An arginine on one strand of the target, a gamma carbonic anhydrase family protein from Eubacteriales, brings a positive charge to a site that also includes a hydrophobic patch, several loops and a helix. The binder is a 73-residue minibinder. All structures and binding effects here are computational inferences, not observations.

Target sequence: MLIPFDGFTPKIGKNVYIAPGASIIGQVEIGEFSSIWFNSVLRGDIDSITVGKRTNIQDLCVIHLNKGQPVIIEDDVSIGHSCVLHGCRIRQGTLIGMGSIILDDSEIGENCLIGAGSLIPERKVFPPRSLIFGSPAKVIRELTPQEIESIYQNAEVYRARAQLYLKNQAD

Starting binder: MKEEFAKEIKKILPNYSFTVDKIKQGDYDEFLVLVLAELPREVIEKLYDYNVYRIYGDGNIYQLIFRKRRRKR

Folding the sequences together gives this model.
Amino acid sequence: MLIPFDGFTPKIGKNVYIAPGASIIGQVEIGEFSSIWFNSVLRGDIDSITVGKRTNIQDLCVIHLNKGQPVIIEDDVSIGHSCVLHGCRIRQGTLIGMGSIILDDSEIGENCLIGAGSLIPERKVFPPRSLIFGSPAKVIRELTPQEIESIYQNAEVYRARAQLYLKNQAD
Amino acid sequence: MKEEFAKEIKKILPNYSFTVDKIKQGDYDEFLVLVLAELPREVIEKLYDYNVYRIYGDGNIYQLIFRKRRRKR
Repeated sequence: MLIPFDGFTPKIGKNVYIAPGASIIGQVEIGEFSSIWFNSVLRGDIDSITVGKRTNIQDLCVIHLNKGQPVIIEDDVSIGHSCVLHGCRIRQGTLIGMGSIILDDSEIGENCLIGAGSLIPERKVFPPRSLIFGSPAKVIRELTPQEIESIYQNAEVYRARAQLYLKNQAD
Repeated sequence: MKEEFAKEIKKILPNYSFTVDKIKQGDYDEFLVLVLAELPREVIEKLYDYNVYRIYGDGNIYQLIFRKRRRKR
């Protein structure tokens, strides 16, 4: 459901899949070939949410923010099931493992993997190409090229699946 | 330790690429195993027989967590 708020209407790029039960409110922009899965909430009612291209936001995710802390999710990002993102920035090619919580003013560098169930504390900035895990999370090590490739392949699986859903809902 | 554990995991995952990282968590040593492949049911059953603590799998990346309680002195 796309919900205008306070003079802002969500801007949805070409070939974006928005699953039933997803709510996208206000100042939200979603780049082409991205997907927002079942029952997720992107609430841009206080500041903006920007989602890049070929990014998937899986089922039951919650994205919100405070004034002055816009959420920026770059290209080729995968946000696993039941994640909470609040006032943060996720750089290109990163995978956020399911059940993770990403708090205000945090930044996850490019090509990272956040292990499932992790908590990223407020204002924490993680370098690129990192395996990050725990609650509170810390850098465990650098990712290998093969691990980074697998993260991009996983994102491609979701992009292709989303296109199939779009094809099936075309009426 | 980590190397010995990795040899045990290789017996369960002989045809898979994986990494092992040891993490201290309270009274436990946790071993995070990343497998860069989808795991079939028969392999999952073997992981449970080896007392895996958590399995998070989606597509071609499986995250396995094993725990061993540290003994206090």

At the start, the binder's strands lie against target L131, F133, I140 and that arginine, R141, while its loops reach the target helix. Substitutions are always in the binder, and each mutant is made from, and compared with, the best design so far.

What does Y56Q/I61N do to predicted affinity? Binder Y56, on the third strand, rests against target M98 and A116, and loop residue I61 against target S150 and I151.

Result: It lowers it sharply. No reliable binding pose emerges. Exchanging two large, mostly nonpolar side chains for amides probably removes needed packing.

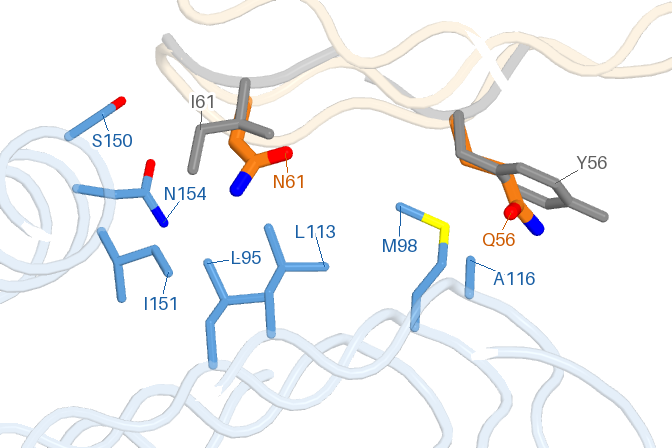
Y56Q/I61N near target M98, A116, S150 and I151, with old side chains gray, new ones orange and target residues blue. Dashes in these pictures mark polar contacts in a single prediction; only those that persist from model to model count as bonds in the text.

Would L34H/L36K/Y56H disrupt modelled binding? Binder L34, on the second strand, touches target L131; L36, in a loop, lies against target Q146 and E147; Y56 covers target M98 and A116.

Result: Yes, severely, in the prediction. The binder finds no convincing placement. All three positions become more polar, which may weaken their packing together.

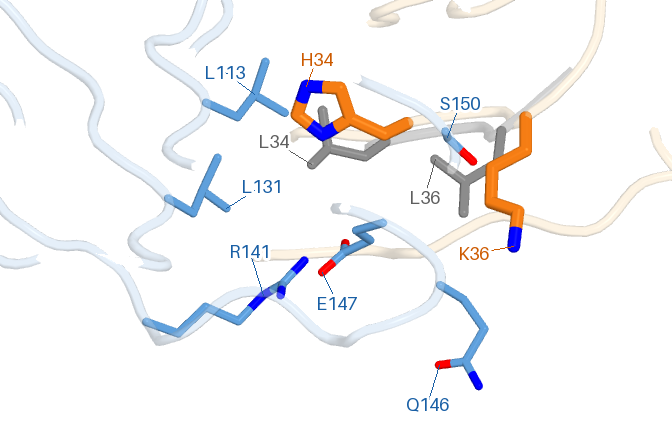
L34H and L36K near target L131, Q146 and E147.

Is E30W/L36Y/Y56F expected to bind more strongly? Binder E30, on the second strand, only grazes target F133, while L36 and Y56 have the contacts just described.

Result: No, it is predicted to bind about as well, and is not kept. F56 preserves the tyrosine's contacts, suggesting that the ring matters more than the hydroxyl. Y36 lies against target L113, E147 and S150 and hydrogen-bonds to E147, while binder T19 loses its bond to that glutamate. W30 makes no lasting contact.

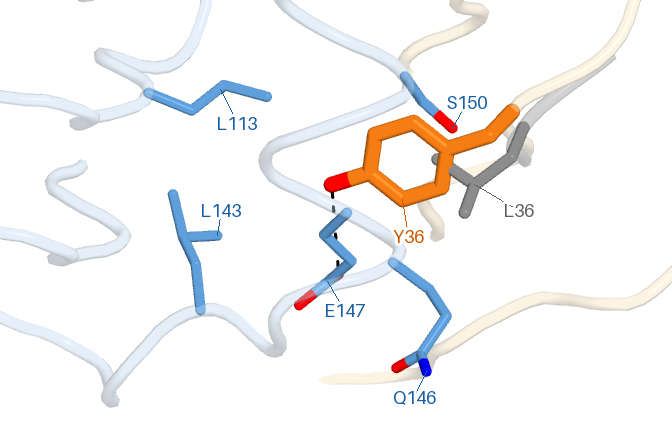
L36Y among target L113, Q146, E147 and S150.

How does T19S/G57P affect the modelled interaction? Binder T19, on the first strand, hydrogen-bonds to target R141 and E147 and leans on R141. Loop residue G57 brushes target M98.

Result: It is predicted to tighten it, and this mutant becomes the best design so far. S19 keeps the hydrogen bonds, and P57 still only brushes M98. Binder I61 gains contact with target L113, though D58 lets go of target Y158. Proline may stiffen the loop, but neither substitution can be credited alone.

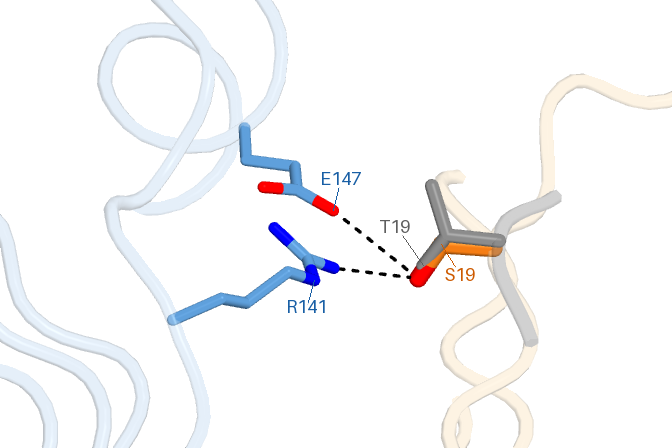
T19S beside target R141 and E147.

What happens to predicted binding in S17G/I23F/E30R? Binder S17, in a loop, hydrogen-bonds to target Q146; I23, on the first strand, sits against target F133 and I140; E30 skims F133.

Result: It likely goes down. Neither G17 nor R30 holds a contact, while F23 keeps the isoleucine's partners. The lost hydrogen bond or the bulk of the ring could be responsible.

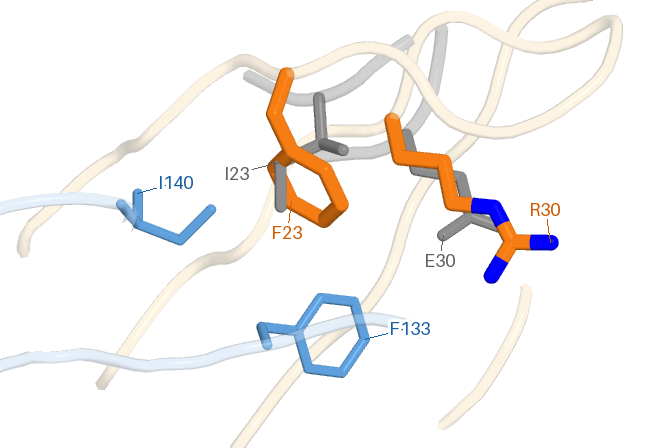
I23F and E30R near target F133 and I140.

What does S19D/Y56D do to computed affinity? Binder S19 bridges target R141 and E147, and Y56 lies over target M98 and A116.

Result: It lowers it greatly. D19 forms a salt bridge with R141 but sits near the like charge of E147, and D56 loses M98. A hydroxyl can pair with both charged partners, whereas a carboxylate probably attracts one and repels the other.

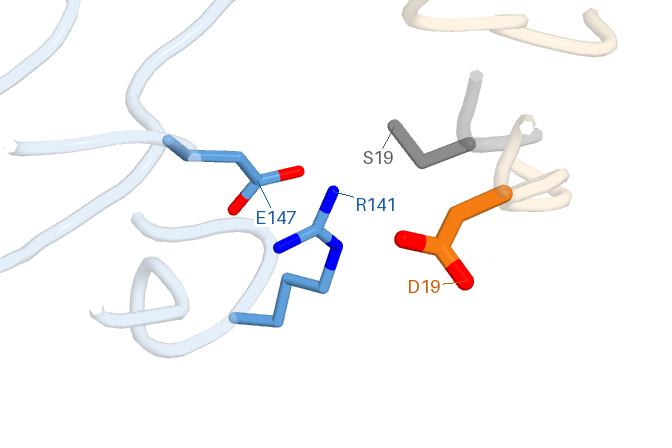
S19D with target R141 and E147.

Would I23D/G59V/I61T disrupt predicted binding? Binder I23 contacts target F133 and I140, loop residue G59 just reaches target N154, and I61 nestles against target L113, S150 and I151.

Result: Yes, modelled binding is badly disrupted. D23 gives up F133 and gains a salt bridge with target K138. T61 trades its packing for hydrogen bonds to target S150 and N154, and V59 meets target N154, V157 and Y158. The new contacts apparently cannot repay the lost hydrophobic ones.

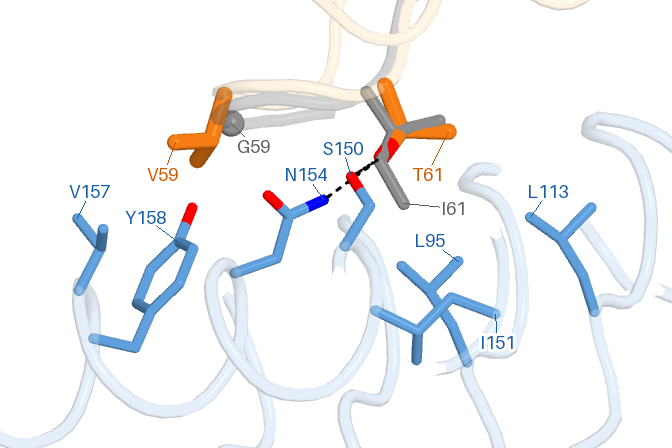
G59V and I61T near target L113, S150, I151, N154, V157 and Y158.

Is E30M/I61Y/Q63P a stronger binder in the model? Binder E30 is marginal, and I61 touches target L113, S150 and I151. Q63, on the fourth strand, lies against target G115 and A116 and hydrogen-bonds to the A116 backbone.

Result: No, it is predicted to be far weaker, with no dependable pose. Tyrosine may crowd position 61, while proline cannot make the glutamine's hydrogen bond and may distort the strand.

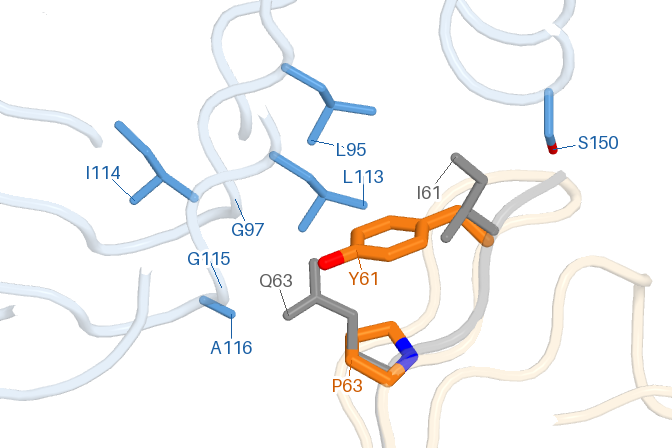
I61Y and Q63P near target L113, G115, A116 and S150.

How does D21I/Y56F/Q63T change the predicted interaction? Binder D21, on the first strand, lies against target I140 and forms a salt bridge with target R141. Y56 covers target M98 and A116, and Q63 bonds to the A116 backbone.

Result: It loosens it considerably. I21 keeps only I140, T63 loses steady contact, and F56 packs as before. Since F56 was tolerated earlier, the missing salt bridge and backbone bond are the likelier causes.

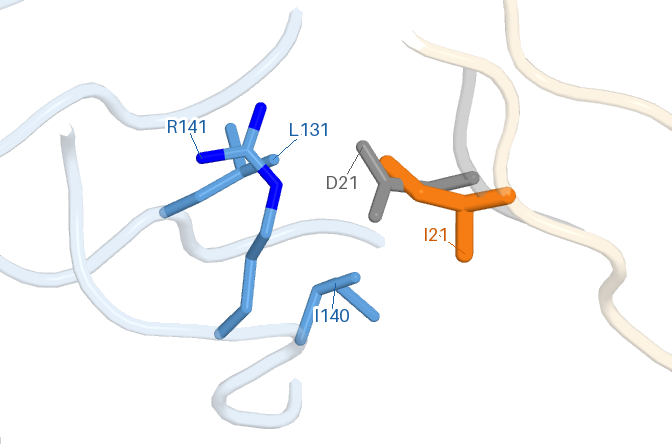
D21I near target L131, I140 and R141.

What happens to computed binding in S19Q/I23F/N60G? Binder S19 links target R141 and E147, I23 touches target F133 and I140, and loop residue N60 rests on target N154 and bonds to it through its own backbone.

Result: It likely falls. Q19 holds R141 but loses E147, and G60 keeps only the backbone bond. F23 retains its partners, yet both mutants carrying it fare worse, hinting that a ring fits poorly here.

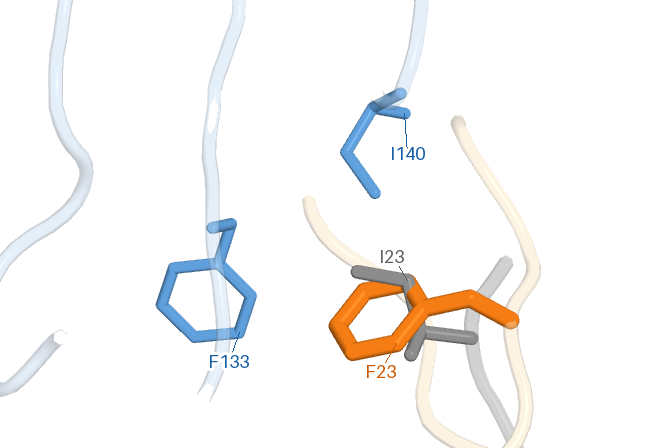
I23F against target F133 and I140.

What does D21Q/Q63H do to predicted affinity? Binder D21 pairs with target R141, and Q63 lies along target G115 and A116, bonded to the latter's backbone.

Result: It lowers it steeply. Q21 still hydrogen-bonds to R141, and H63 reproduces the glutamine's contacts. The lost charge pair is a plausible cause, though histidine could also fit less well than its contacts suggest.

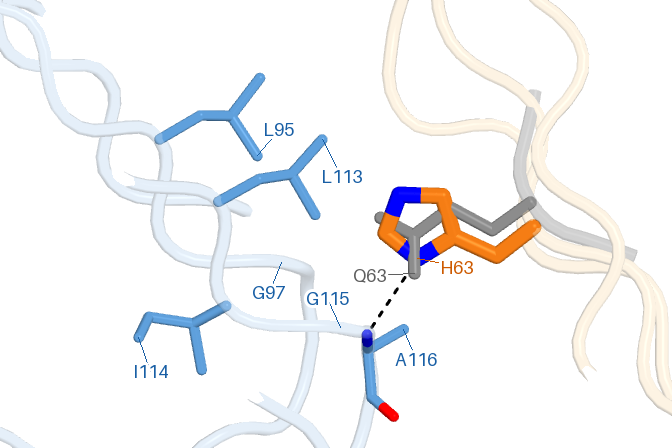
Q63H near target G115 and A116.

Would L36I/D58Q disrupt computed binding? Binder L36 leans on target Q146 and E147, and loop residue D58 lightly touches target L95, G97, M98 and N154.

Result: No, predicted binding looks undisturbed, and the best design so far stands. I36 keeps the leucine's contacts, as might be expected of so similar a side chain. Binder Q58 hydrogen-bonds to the target M98 backbone, with no clear net benefit.

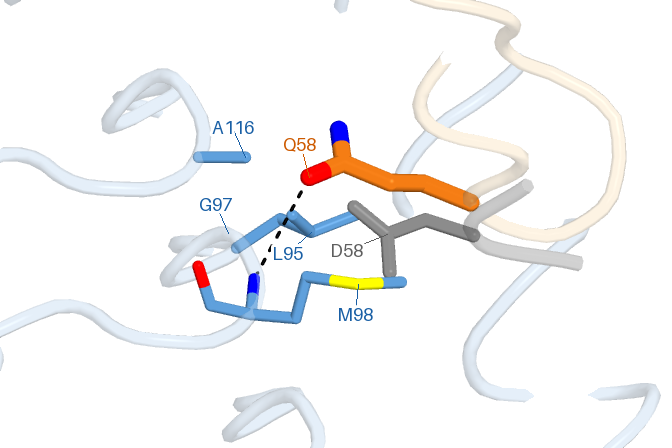
D58Q near target L95, G97, M98 and A116.

Is M1D/E30Y/D58Q predicted to be a stronger binder? Binder M1, at the chain's start, has no steady target contact, E30 grazes target F133, and D58 has only the light contacts above.

Result: Yes, it is modelled as stronger and becomes the best design so far. Binder Q58 again bonds to the target M98 backbone, and N60 regains a bond to the target S150 backbone. D1 and Y30 make no lasting contact. Because D58Q brought no gain alongside L36I, the contacts do not fully explain this one.

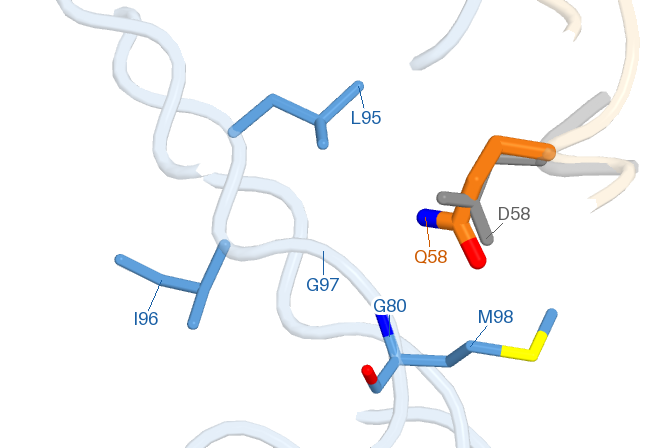
D58Q near target G80, L95, G97 and M98.

How does S19T/L36N affect the computed interaction? Binder S19 hydrogen-bonds to target R141 and E147, and L36 rests on target Q146 and E147.

Result: It is predicted to loosen it greatly. T19 keeps the serine's bonds, while N36 leaves the leucine's partners to hydrogen-bond with target S150. A small polar residue at 36 seems the main problem, though restoring threonine may contribute.

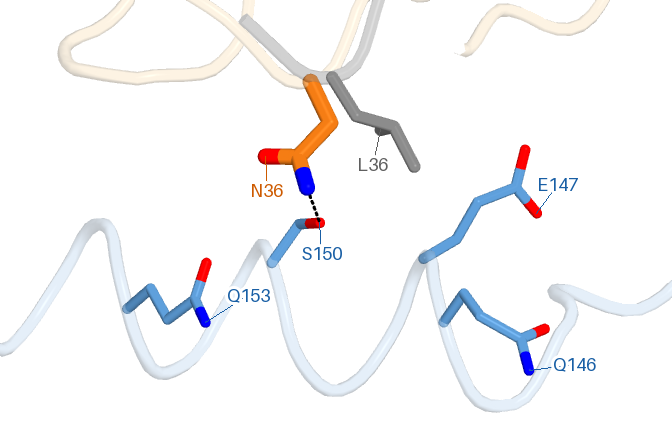
L36N near target Q146, E147, S150 and Q153.

What happens to modelled binding in Q25E/L36T/Q58D? Binder Q25, on the first strand, bonds to the target S135 backbone, binder Q58 bonds to the target M98 backbone, and L36 lies on target Q146 and E147.

Result: It likely drops a long way. E25 hardly reaches S135, T36 shifts to target S150, and binder D58 bonds to target Q58 instead of M98. Carboxylates cannot donate hydrogen bonds as amides do, which may compound the loss of leucine.

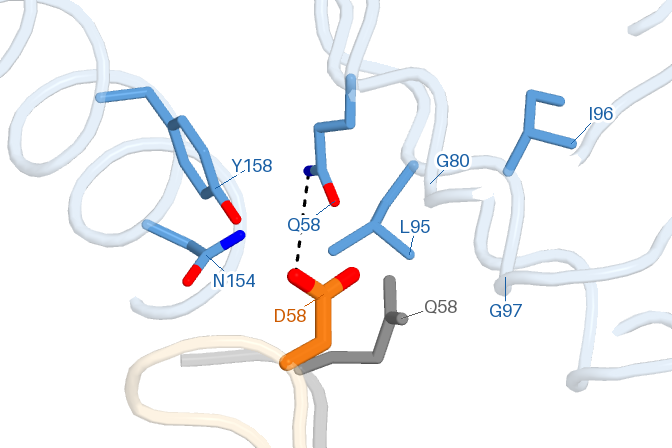
Binder Q58D near target Q58, G80, L95 and G97.

What does I23L/D29V/G59P do to predicted affinity? Binder I23 sits on target F133 and I140, second-strand D29 has no steady target contact, and G59 just reaches target N154.

Result: It raises it, and these substitutions are kept. L23 preserves the hydrophobic contacts, V29 makes no lasting contact, and P59 settles against target N154, V157 and Y158. Proline may add packing while stiffening the loop. Valine reached the same residues in a much poorer mutant, but that one also carried polar residues at 23 and 61.

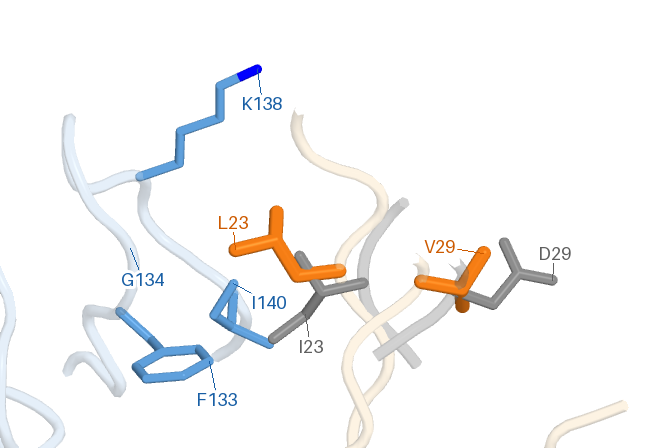
I23L and D29V near target F133, G134, K138 and I140.

This mutant is the best overall, carrying M1D/T19S/I23L/D29V/E30Y/G57P/D58Q/G59P. It is predicted to bind far better than the starting design, with a confidently modelled interface.

Final binder: DKEEFAKEIKKILPNYSFSVDKLKQGDYVYFLVLVLAELPREVIEKLYDYNVYRIYPQPNIYQLIFRKRRRKR

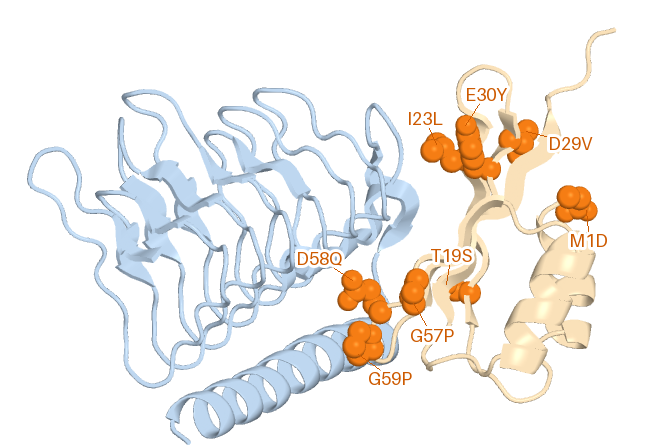
The whole final complex, with the target pale blue, the binder pale orange and side chains that differ from the start as orange spheres.

Every mutant combines substitutions, so preferences at single positions remain inferences. The predictions favor a hydrophobic binder face over target L113, L131, F133 and I140, built from L23, L32, L34, I61 and I65, with aliphatic side chains at 23 and 61. They favor tyrosine or phenylalanine at binder 56, over target M98 and A116, and a sizeable, largely nonpolar residue at binder 36, beside target E147.

Among polar contacts, they favor a small hydroxyl at binder 19, between target R141 and E147, and aspartate at binder 21 to pair with R141. Glutamines at binder 25 and 63 bond to the target backbone at S135, P136 and A116, and another at 58 reaches target Q58 in the final model. Prolines at binder 57 and 59 accompany predicted gains, the latter lying against the target helix.

The changes to avoid, on these predictions, are small polar or charged replacements at binder 23, 36, 56 and 61, rings at 23 and 61, a negative charge at 19, and the loss of D21 or Q63. A new hydrogen bond or salt bridge is not expected to make up for lost hydrophobic packing at this site.